Designing a minibinder against a DUF6894 protein

The target is a DUF6894 domain-containing protein from Nitrobacteraceae.

Target sequence: MPKYHFEIVDGFRLEDPIGQDCSSDAQARDVAERMARQIAEDIQREDSARKVVVLDDHGGEVYKAQIDLAPEDDTPM

Starting binder: MARIKKNFRETRKYIKKKKPKKAIKKAKEAISAFYREKENSPDEKNLDTVIEYHVLLYREMKKLVKLIKKGDEKGALKALDELFQVIKALL

Computed backbone of the complex, before any changes:
Amino acid sequence: MPKYHFEIVDGFRLEDPIGQDCSSDAQARDVAERMARQIAEDIQREDSARKVVVLDDHGGEVYKAQIDLAPEDDTPM
Amino acid sequence: MARIKKNFRETRKYIKKKKPKKAIKKAKEAISAFYREKENSPDEKNLDTVIEYHVLLYREMKKLVKLIKKGDEKGALKALDELFQVIKALL
């Protein structure tokens, strides 16, 4: 099983040195999206620097999930 | 638990010494030590539980980091104690 590390970046970096076994990149992506969504519920300000980063066991980045509020679906036209 | 407690003592030390980068580093090391204690736990196989741990510890860590960076020693020490209580509850 591949091991993935979920780092949270939000004005500081909270590393995940032990990591978590996931069955695939797709499962790791789902974990990161769920983490990002729960964290976003605590934050009312959008900041594109905030994210959950997924790293493989060799330190390679395989995905980023942005920590952002659900934007209004508002197309300015 | 002994390593986690050591990291909390050192975090407290650096908060009192007005050394925010070292305090934050030691608090992160306490969180890493928590995950080391969980590494062989049945909880590691439950992704919902893993997500919960990461989110809860992030919430507490963010509060702590904010207060450390503000130089609010009293607030930072209180937030550090709350982080410790969360870690104890999750163990």
């Amino acid at each position: 099983m591949p091991k993935y590390h979920f780092e949270i970046v939000d004005g500081f970096r909270l590393e995940d040195p032990i990591g978590q076994d996931c069955s695939s990149d797709a499962q790791a992506r789902d974990v990161a999206e769920r983490m990002a969504r729960q964290i976003a519920e605590d934050i009312q300000r959008e900041d594109s620097a905030r994210k959950v980063v997924v790293l493989d066991d060799h330190g390679g980045e395989v995905y980023k999930a942005q920590i952002d509020l659900a934007p209004e679906d508002d197309t300015p036209m | 638990m002994a390593r986690i407690k050591k990291n909390f003592r050192e975090t407290r030390k650096y908060i009192k010494k007005k050394k925010p980068k070292k305090a934050i580093k030691k608090a992160k090391e306490a969180i890493s030590a928590f995950y080391r204690e969980k590494e062989n736990s049945p909880d590691e196989k439950n992704l919902d539980t893993v997500i919960e741990y990461h989110v809860l510890l992030y919430r507490e860590m963010k509060k702590l980091v904010k207060l450390i960076k503000k130089g609010d020693e009293k607030g930072a020490l209180k937030a550090l104690d709350e982080l410790f209580q969360v870690i104890k509850a999750l163990l």

All structures and binding outcomes here are computed predictions, with no affinity measurements behind them.

Problem 1. Binder S32, in helix 2, rests against target P17. What does S32A do? Solution. Predicted binding is about the same, so the starting design remains the parent. Alanine still touches P17, suggesting that the hydroxyl is dispensable.

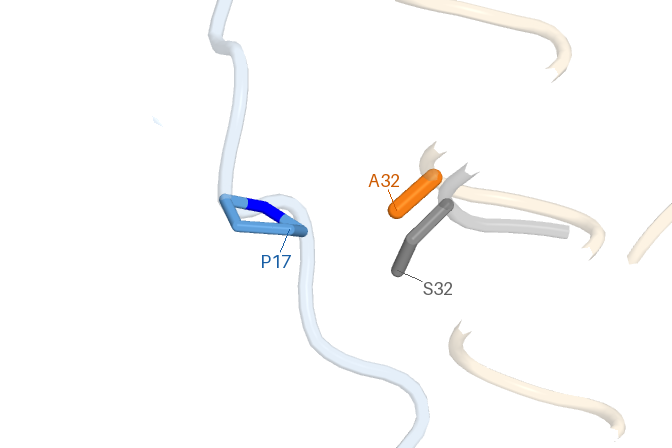
S32A beside target P17, with the old side chain gray, the new one orange and target residues blue. Only one of the repeated predictions is pictured each time, with dashes for its possible hydrogen bonds; the discussion ignores those that don't recur across predictions.

Problem 2. Binder R36 in helix 2 grazes target I18, while I51 in helix 3 lies against target V31, R34 and M35. How does R36N+I51V fare? Solution. The parent stays, with predicted binding little changed. N36 meets I18, and valine keeps all three of isoleucine's partners, so this patch seems to tolerate a smaller hydrophobic residue.

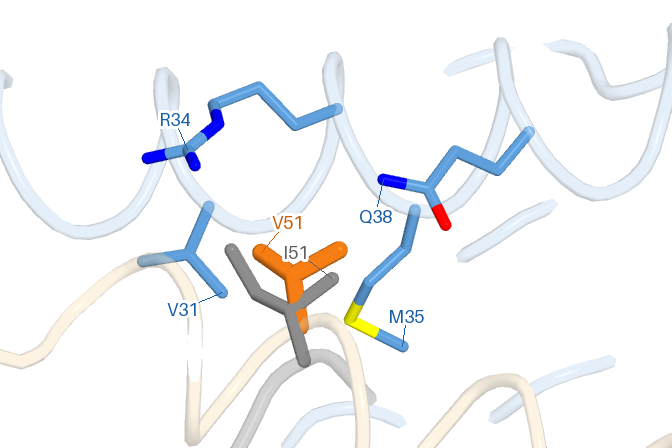
I51V with target V31, R34, M35 and Q38.

Problem 3. Binder E39 touches target I18, and D48 forms a salt bridge with target R34. Binder K62 and V65 touch target F12, with K62 also bridging to target D10 near the like-charged R50. What follows from E39A+D48Y+K62N+V65I? Solution. Predicted binding holds level, and the parent stands. Both salt bridges go, but packing on I18, R34 and F12 persists. Added contacts from binder H54 may offset the losses.

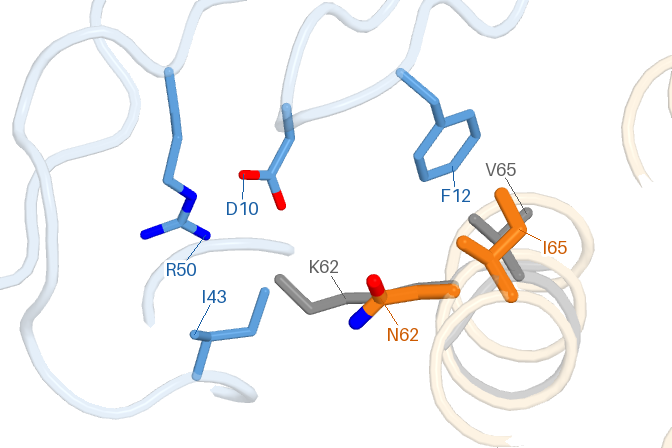
K62N+V65I with target D10, F12, I43 and R50.

Problem 4. In helix 3, binder H54 contacts target D16 and M35, and V55 contacts target Q38 and I39. What about H54Y+V55S? Solution. There is no real change in predicted binding, or of parent. Tyrosine reaches target F6 and hydrogen-bonds to target D16 and Q20, while serine loses I39. The two effects may cancel.

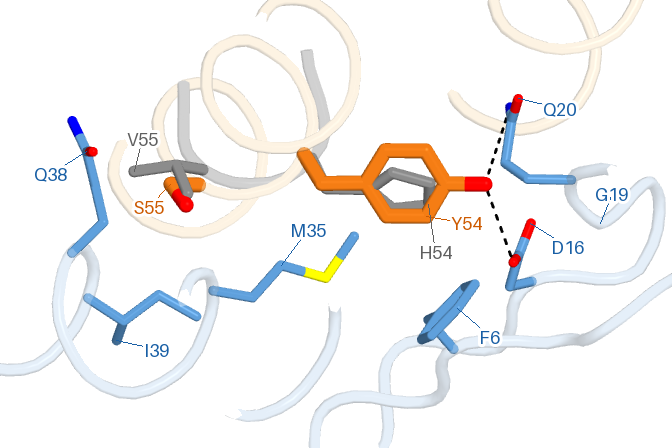
H54Y+V55S with target F6, D16, Q20, M35, Q38 and I39.

Problem 5. Also in helix 3, binder L47 sits against target Q20, Q27 and V31, and R59 pairs with target D42. What does L47N+R59K do? Solution. Predicted binding is stronger, and this variant becomes the parent. Asparagine hydrogen-bonds to both glutamines, and lysine preserves the salt bridge. The new bonds could help, but neither swap is tested alone.

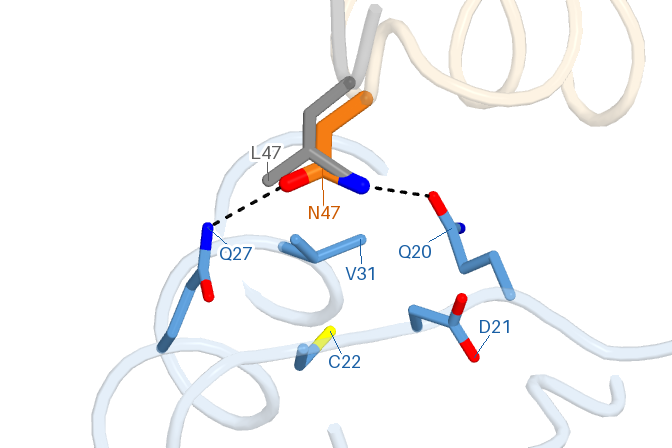
L47N with target Q20, Q27 and V31.

Problem 6. Binder K28 in helix 2 bonds to the backbone of target R13 and pairs with target E15, while M61 in helix 3 touches target F12. How does K28A+M61H compare? Solution. It takes over as parent, with stronger predicted binding. Alanine gives up both polar links, but H61 touches F12 and target L14, which binder Y58 now reaches too. Closer packing on this loop may outweigh the lost bonds.

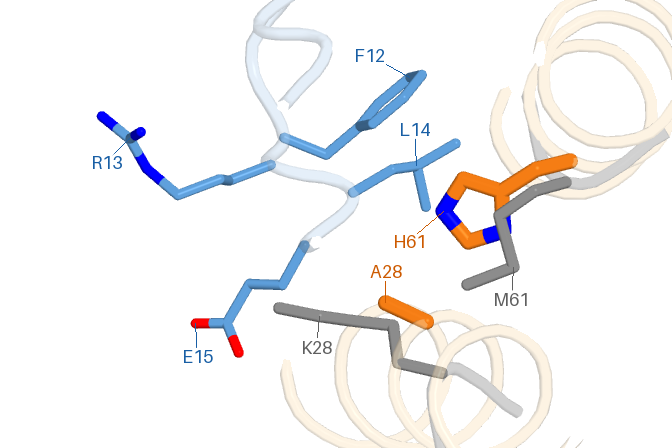
K28A+M61H with target F12, R13, L14 and E15.

Problem 7. Binder A28 only brushes target R13 and L14. Binder Y58, in helix 3, contacts target I8, D10, F12, L14, I39 and I43, and hydrogen-bonds to target D10 and R50. What does A28L+Y58L do? Solution. Predicted binding is far weaker, and the parent is kept. The complex cannot be modelled reliably, so new contacts are unknown. Losing tyrosine's ring and hydroxyl is a plausible cause, though L28 may contribute.

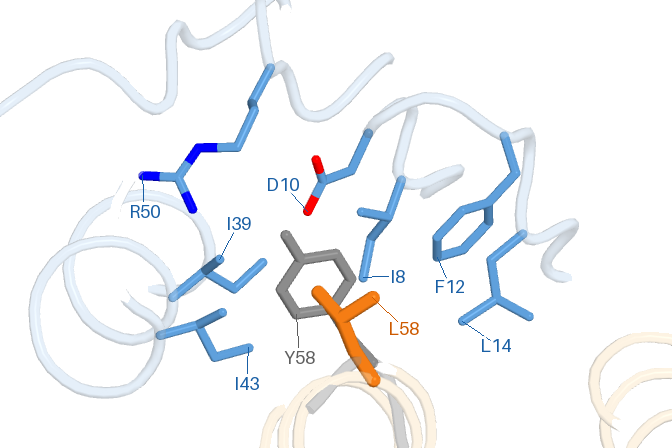
Y58L with target I8, D10, F12, L14, I39, I43 and R50.

Problem 8. Binder E44, in the loop before helix 3, has no lasting contact with the target. Does E44M matter? Solution. Yes: predicted binding is stronger, making this the new parent. Methionine has no lasting contact either, so the contacts leave the gain unexplained. Removing a negative charge facing an acidic target is one possibility.

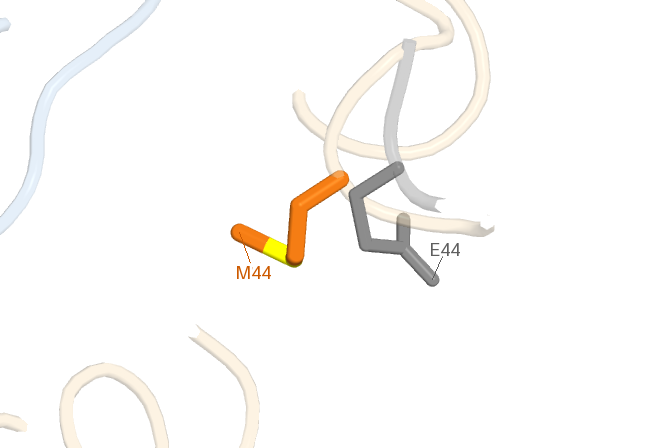
E44M, with no target residue near enough to draw.

Problem 9. Binder E39 touches target I18, and H54 touches target D16 and M35. What comes of E39F+H54Y? Solution. The variant matches the parent in predicted binding and is set aside. F39 stays on I18, while Y54 adds target F6 and Q20 and a hydrogen bond to D16. Binder I31 leaves target L14 and binder N47 loses its bond to Q20, perhaps offsetting the additions.

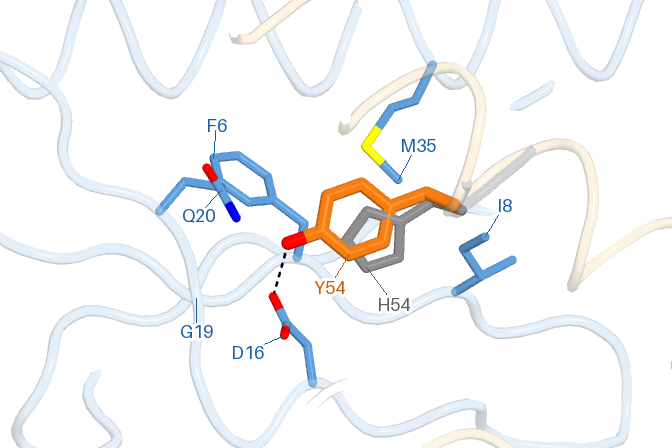
H54Y with target F6, D16, Q20 and M35.

Problem 10. Binder Y35 rests on target P17, and N47 hydrogen-bonds to target Q20 and Q27. Binder E52 and K69 make no persistent target contact. How does Y35W+N47L+E52H+K69E fare? Solution. Stronger predicted binding makes it the parent. W35 stays on P17, L47 again lies against Q20, Q27 and target V31, and H52 and E69 remain out of contact. Tryptophan may cover the proline better, but no swap can be singled out. Asparagine's hydrogen bonds are evidently not required.

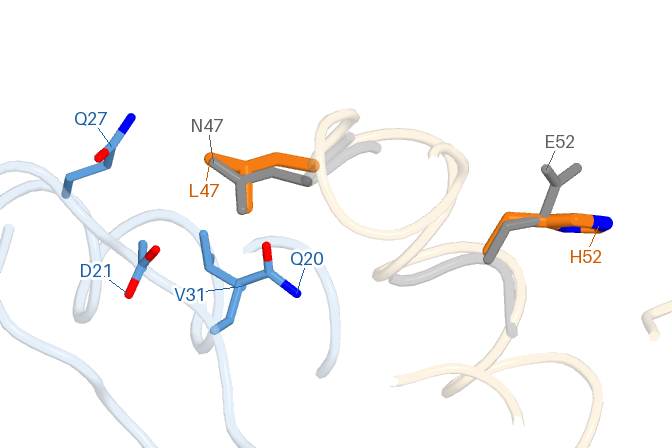
N47L+E52H with target Q20, D21, Q27 and V31.

Problem 11. Binder R36 now contacts target P17 and I18, and L47 contacts target Q20, Q27 and V31. What does R36V+L47F do? Solution. Predicted binding is weaker, so neither swap is kept. The shorter V36 loses I18, while F47 adds target C22. The lost packing or an awkward fit of the ring could be responsible.

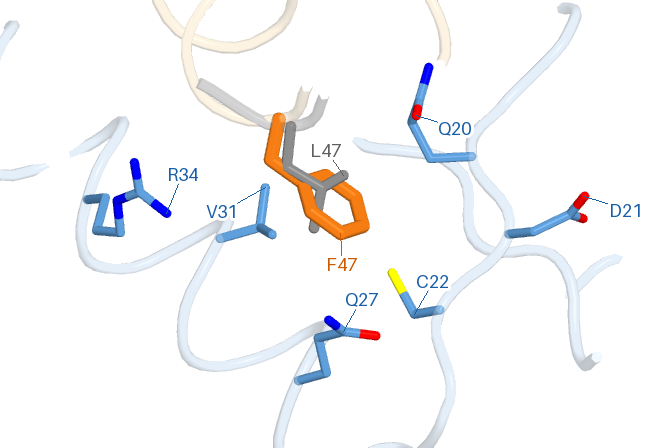
L47F with target Q20, C22, Q27 and V31.

Problem 12. Binder R36 and L47 have those same partners, and M44 grazes target Q20. Binder K62, within helix 3, touches target F12 and forms salt bridges with target D10 and E46. What about R36E+M44I+L47F+K62P? Solution. The parent stays, as predicted binding is much weaker. I44 reaches target I18 and F47 reaches target C22, but E36 hardly makes contact and P62 loses both bridges. Binder K59 and K66 also lose contacts. Proline may distort the helix, though all four swaps are suspects.

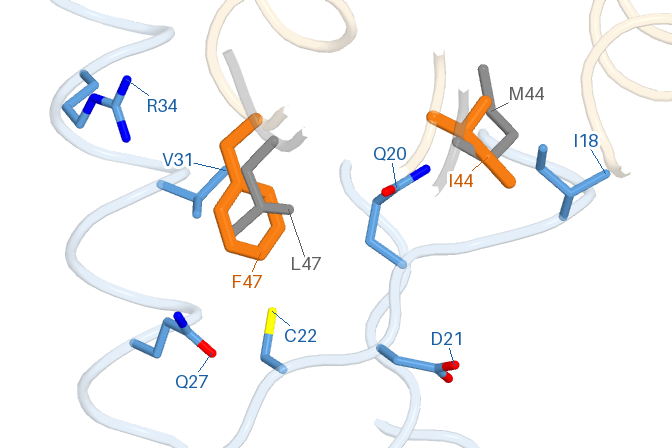
M44I+L47F with target I18, Q20, C22, Q27 and V31.

Problem 13. Binder S32 still lies against target P17. What does S32V do? Solution. Predicted binding scarcely moves, and serine stays. Valine touches target E15 as well as P17. Together with the earlier alanine, this suggests that several small side chains fit here.

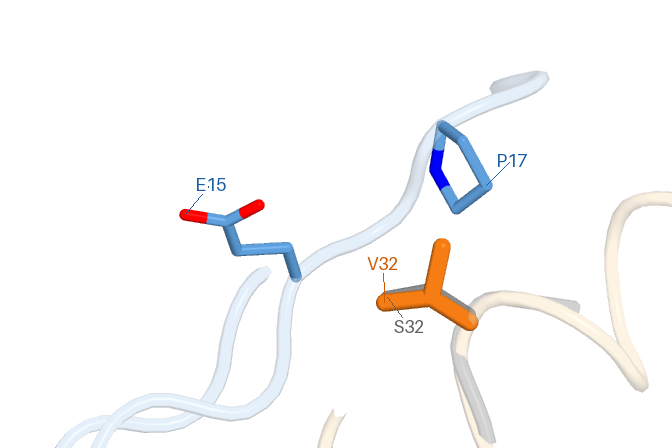
S32V with target E15 and P17.

Problem 14. Binder Y58 lies among target I8, F12, L14, I39 and I43 and hydrogen-bonds to target D10 and R50. What is the effect of Y58D? Solution. Predicted binding is far weaker, leaving the parent in place. Aspartate forms a salt bridge with R50 but otherwise touches only I8. Binder K59 also loses target D42, and binder H61 loses F12. This lone swap shows that tyrosine matters, probably because it fills a hydrophobic pocket while satisfying its polar rim.

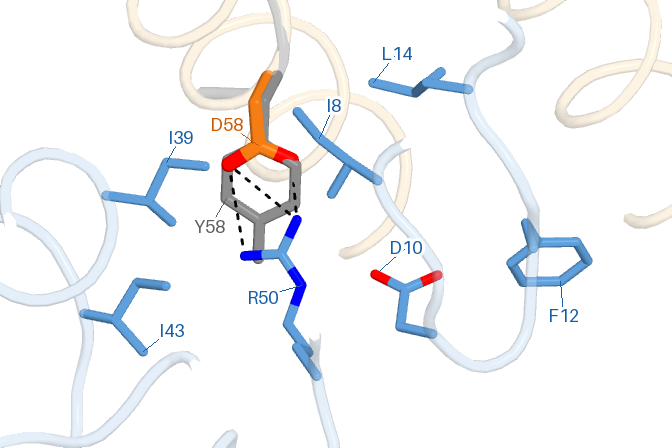
Y58D with target I8, D10, F12, L14, I39, I43 and R50.

Problem 15. Binder S32 touches target P17, and K59 forms a salt bridge with target D42. How does S32R+K59T fare? Solution. With much weaker predicted binding, it is dropped. Arginine gains a bridge to target E15, but threonine offers D42 only a hydrogen bond, and binder K62 and K66 lose their bridges to target E46. Weakened charge pairing along helix 3 may be the cause, as may arginine's bulk.

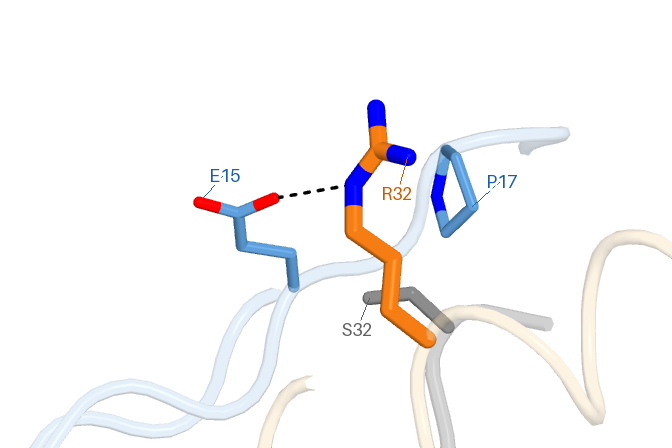
S32R with target E15 and P17.

Problem 16. Binder A28 skims target R13 and L14, and V50 in helix 3 touches target Q20. What does A28Y+V50P do? Solution. Predicted binding is weaker, and the parent carries on. Y28 meets L14 and hydrogen-bonds to target E15, and P50 keeps Q20. However, binder S32 and R36 leave target P17, and binder V65 leaves target F12. A bulky ring or a helical proline could have shifted the fit.

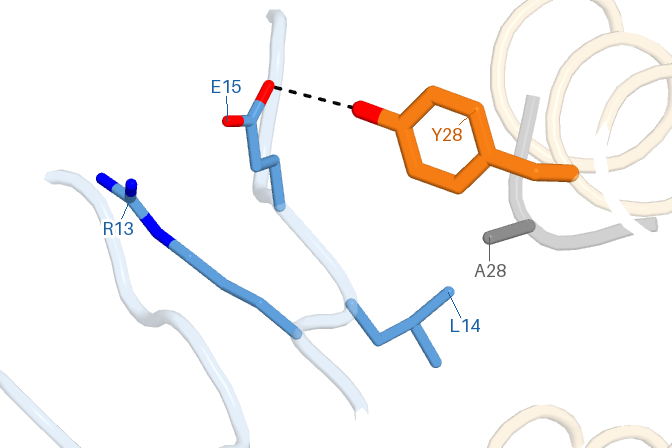
A28Y with target R13, L14 and E15.

Problem 17. Binder R3, in helix 1, has no regular contact with the target. Does R3E matter? Solution. Predicted binding is essentially unchanged, and arginine is retained. Glutamate makes no regular contact either, consistent with a position away from the interface.

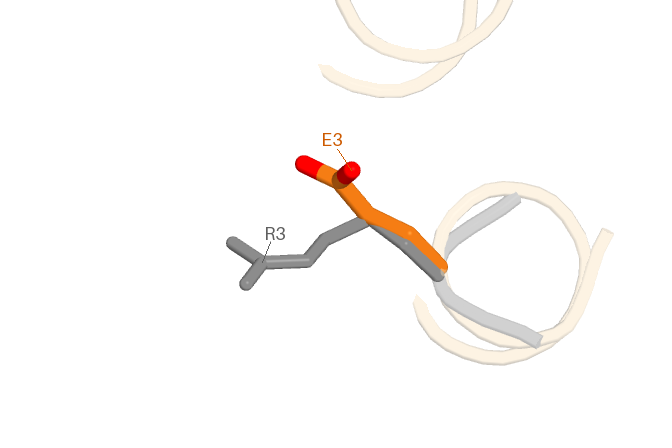
R3E, with no target residue close enough to show.

The best design is variant 10, whose predicted binding is far stronger than the starting binder's, with a confidently modelled interface. It carries K28A+Y35W+E44M+E52H+R59K+M61H+K69E, and position 47 is back to leucine.

Final binder: MARIKKNFRETRKYIKKKKPKKAIKKAAEAISAFWREKENSPDMKNLDTVIHYHVLLYKEHKKLVKLIEKGDEKGALKALDELFQVIKALL

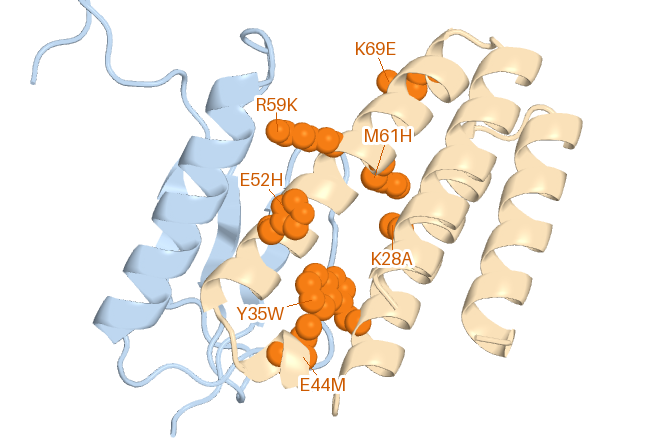
The final complex, with the target pale blue, the binder pale orange and side chains that differ from the start as orange spheres.

For this target, the predictions favor an interface carried by binder helix 3, with tyrosine at 58 in the pocket around target I8, F12, L14, I39 and I43. Binder L47, I51 and V55 supply aliphatic packing along the target helix, while H54 meets target M35, and H61 and V65 cover target F12. Lysines at binder 59, 62 and 66 complement target D42, D10 and E46, although a variant lacking the bridge at 62 holds level.

In helix 2, the favored design has small residues at 28 and 32, I31 against target L14, and W35 and R36 over target P17. Methionine is preferred to glutamate at loop position 44. The predictions argue most clearly against replacing Y58. Less certainly, since these swaps come in combinations, they disfavor prolines in helix 3, bulky residues at 28, arginine at 32, valine or glutamate at 36, phenylalanine at 47 and loss of the positive charge at 59.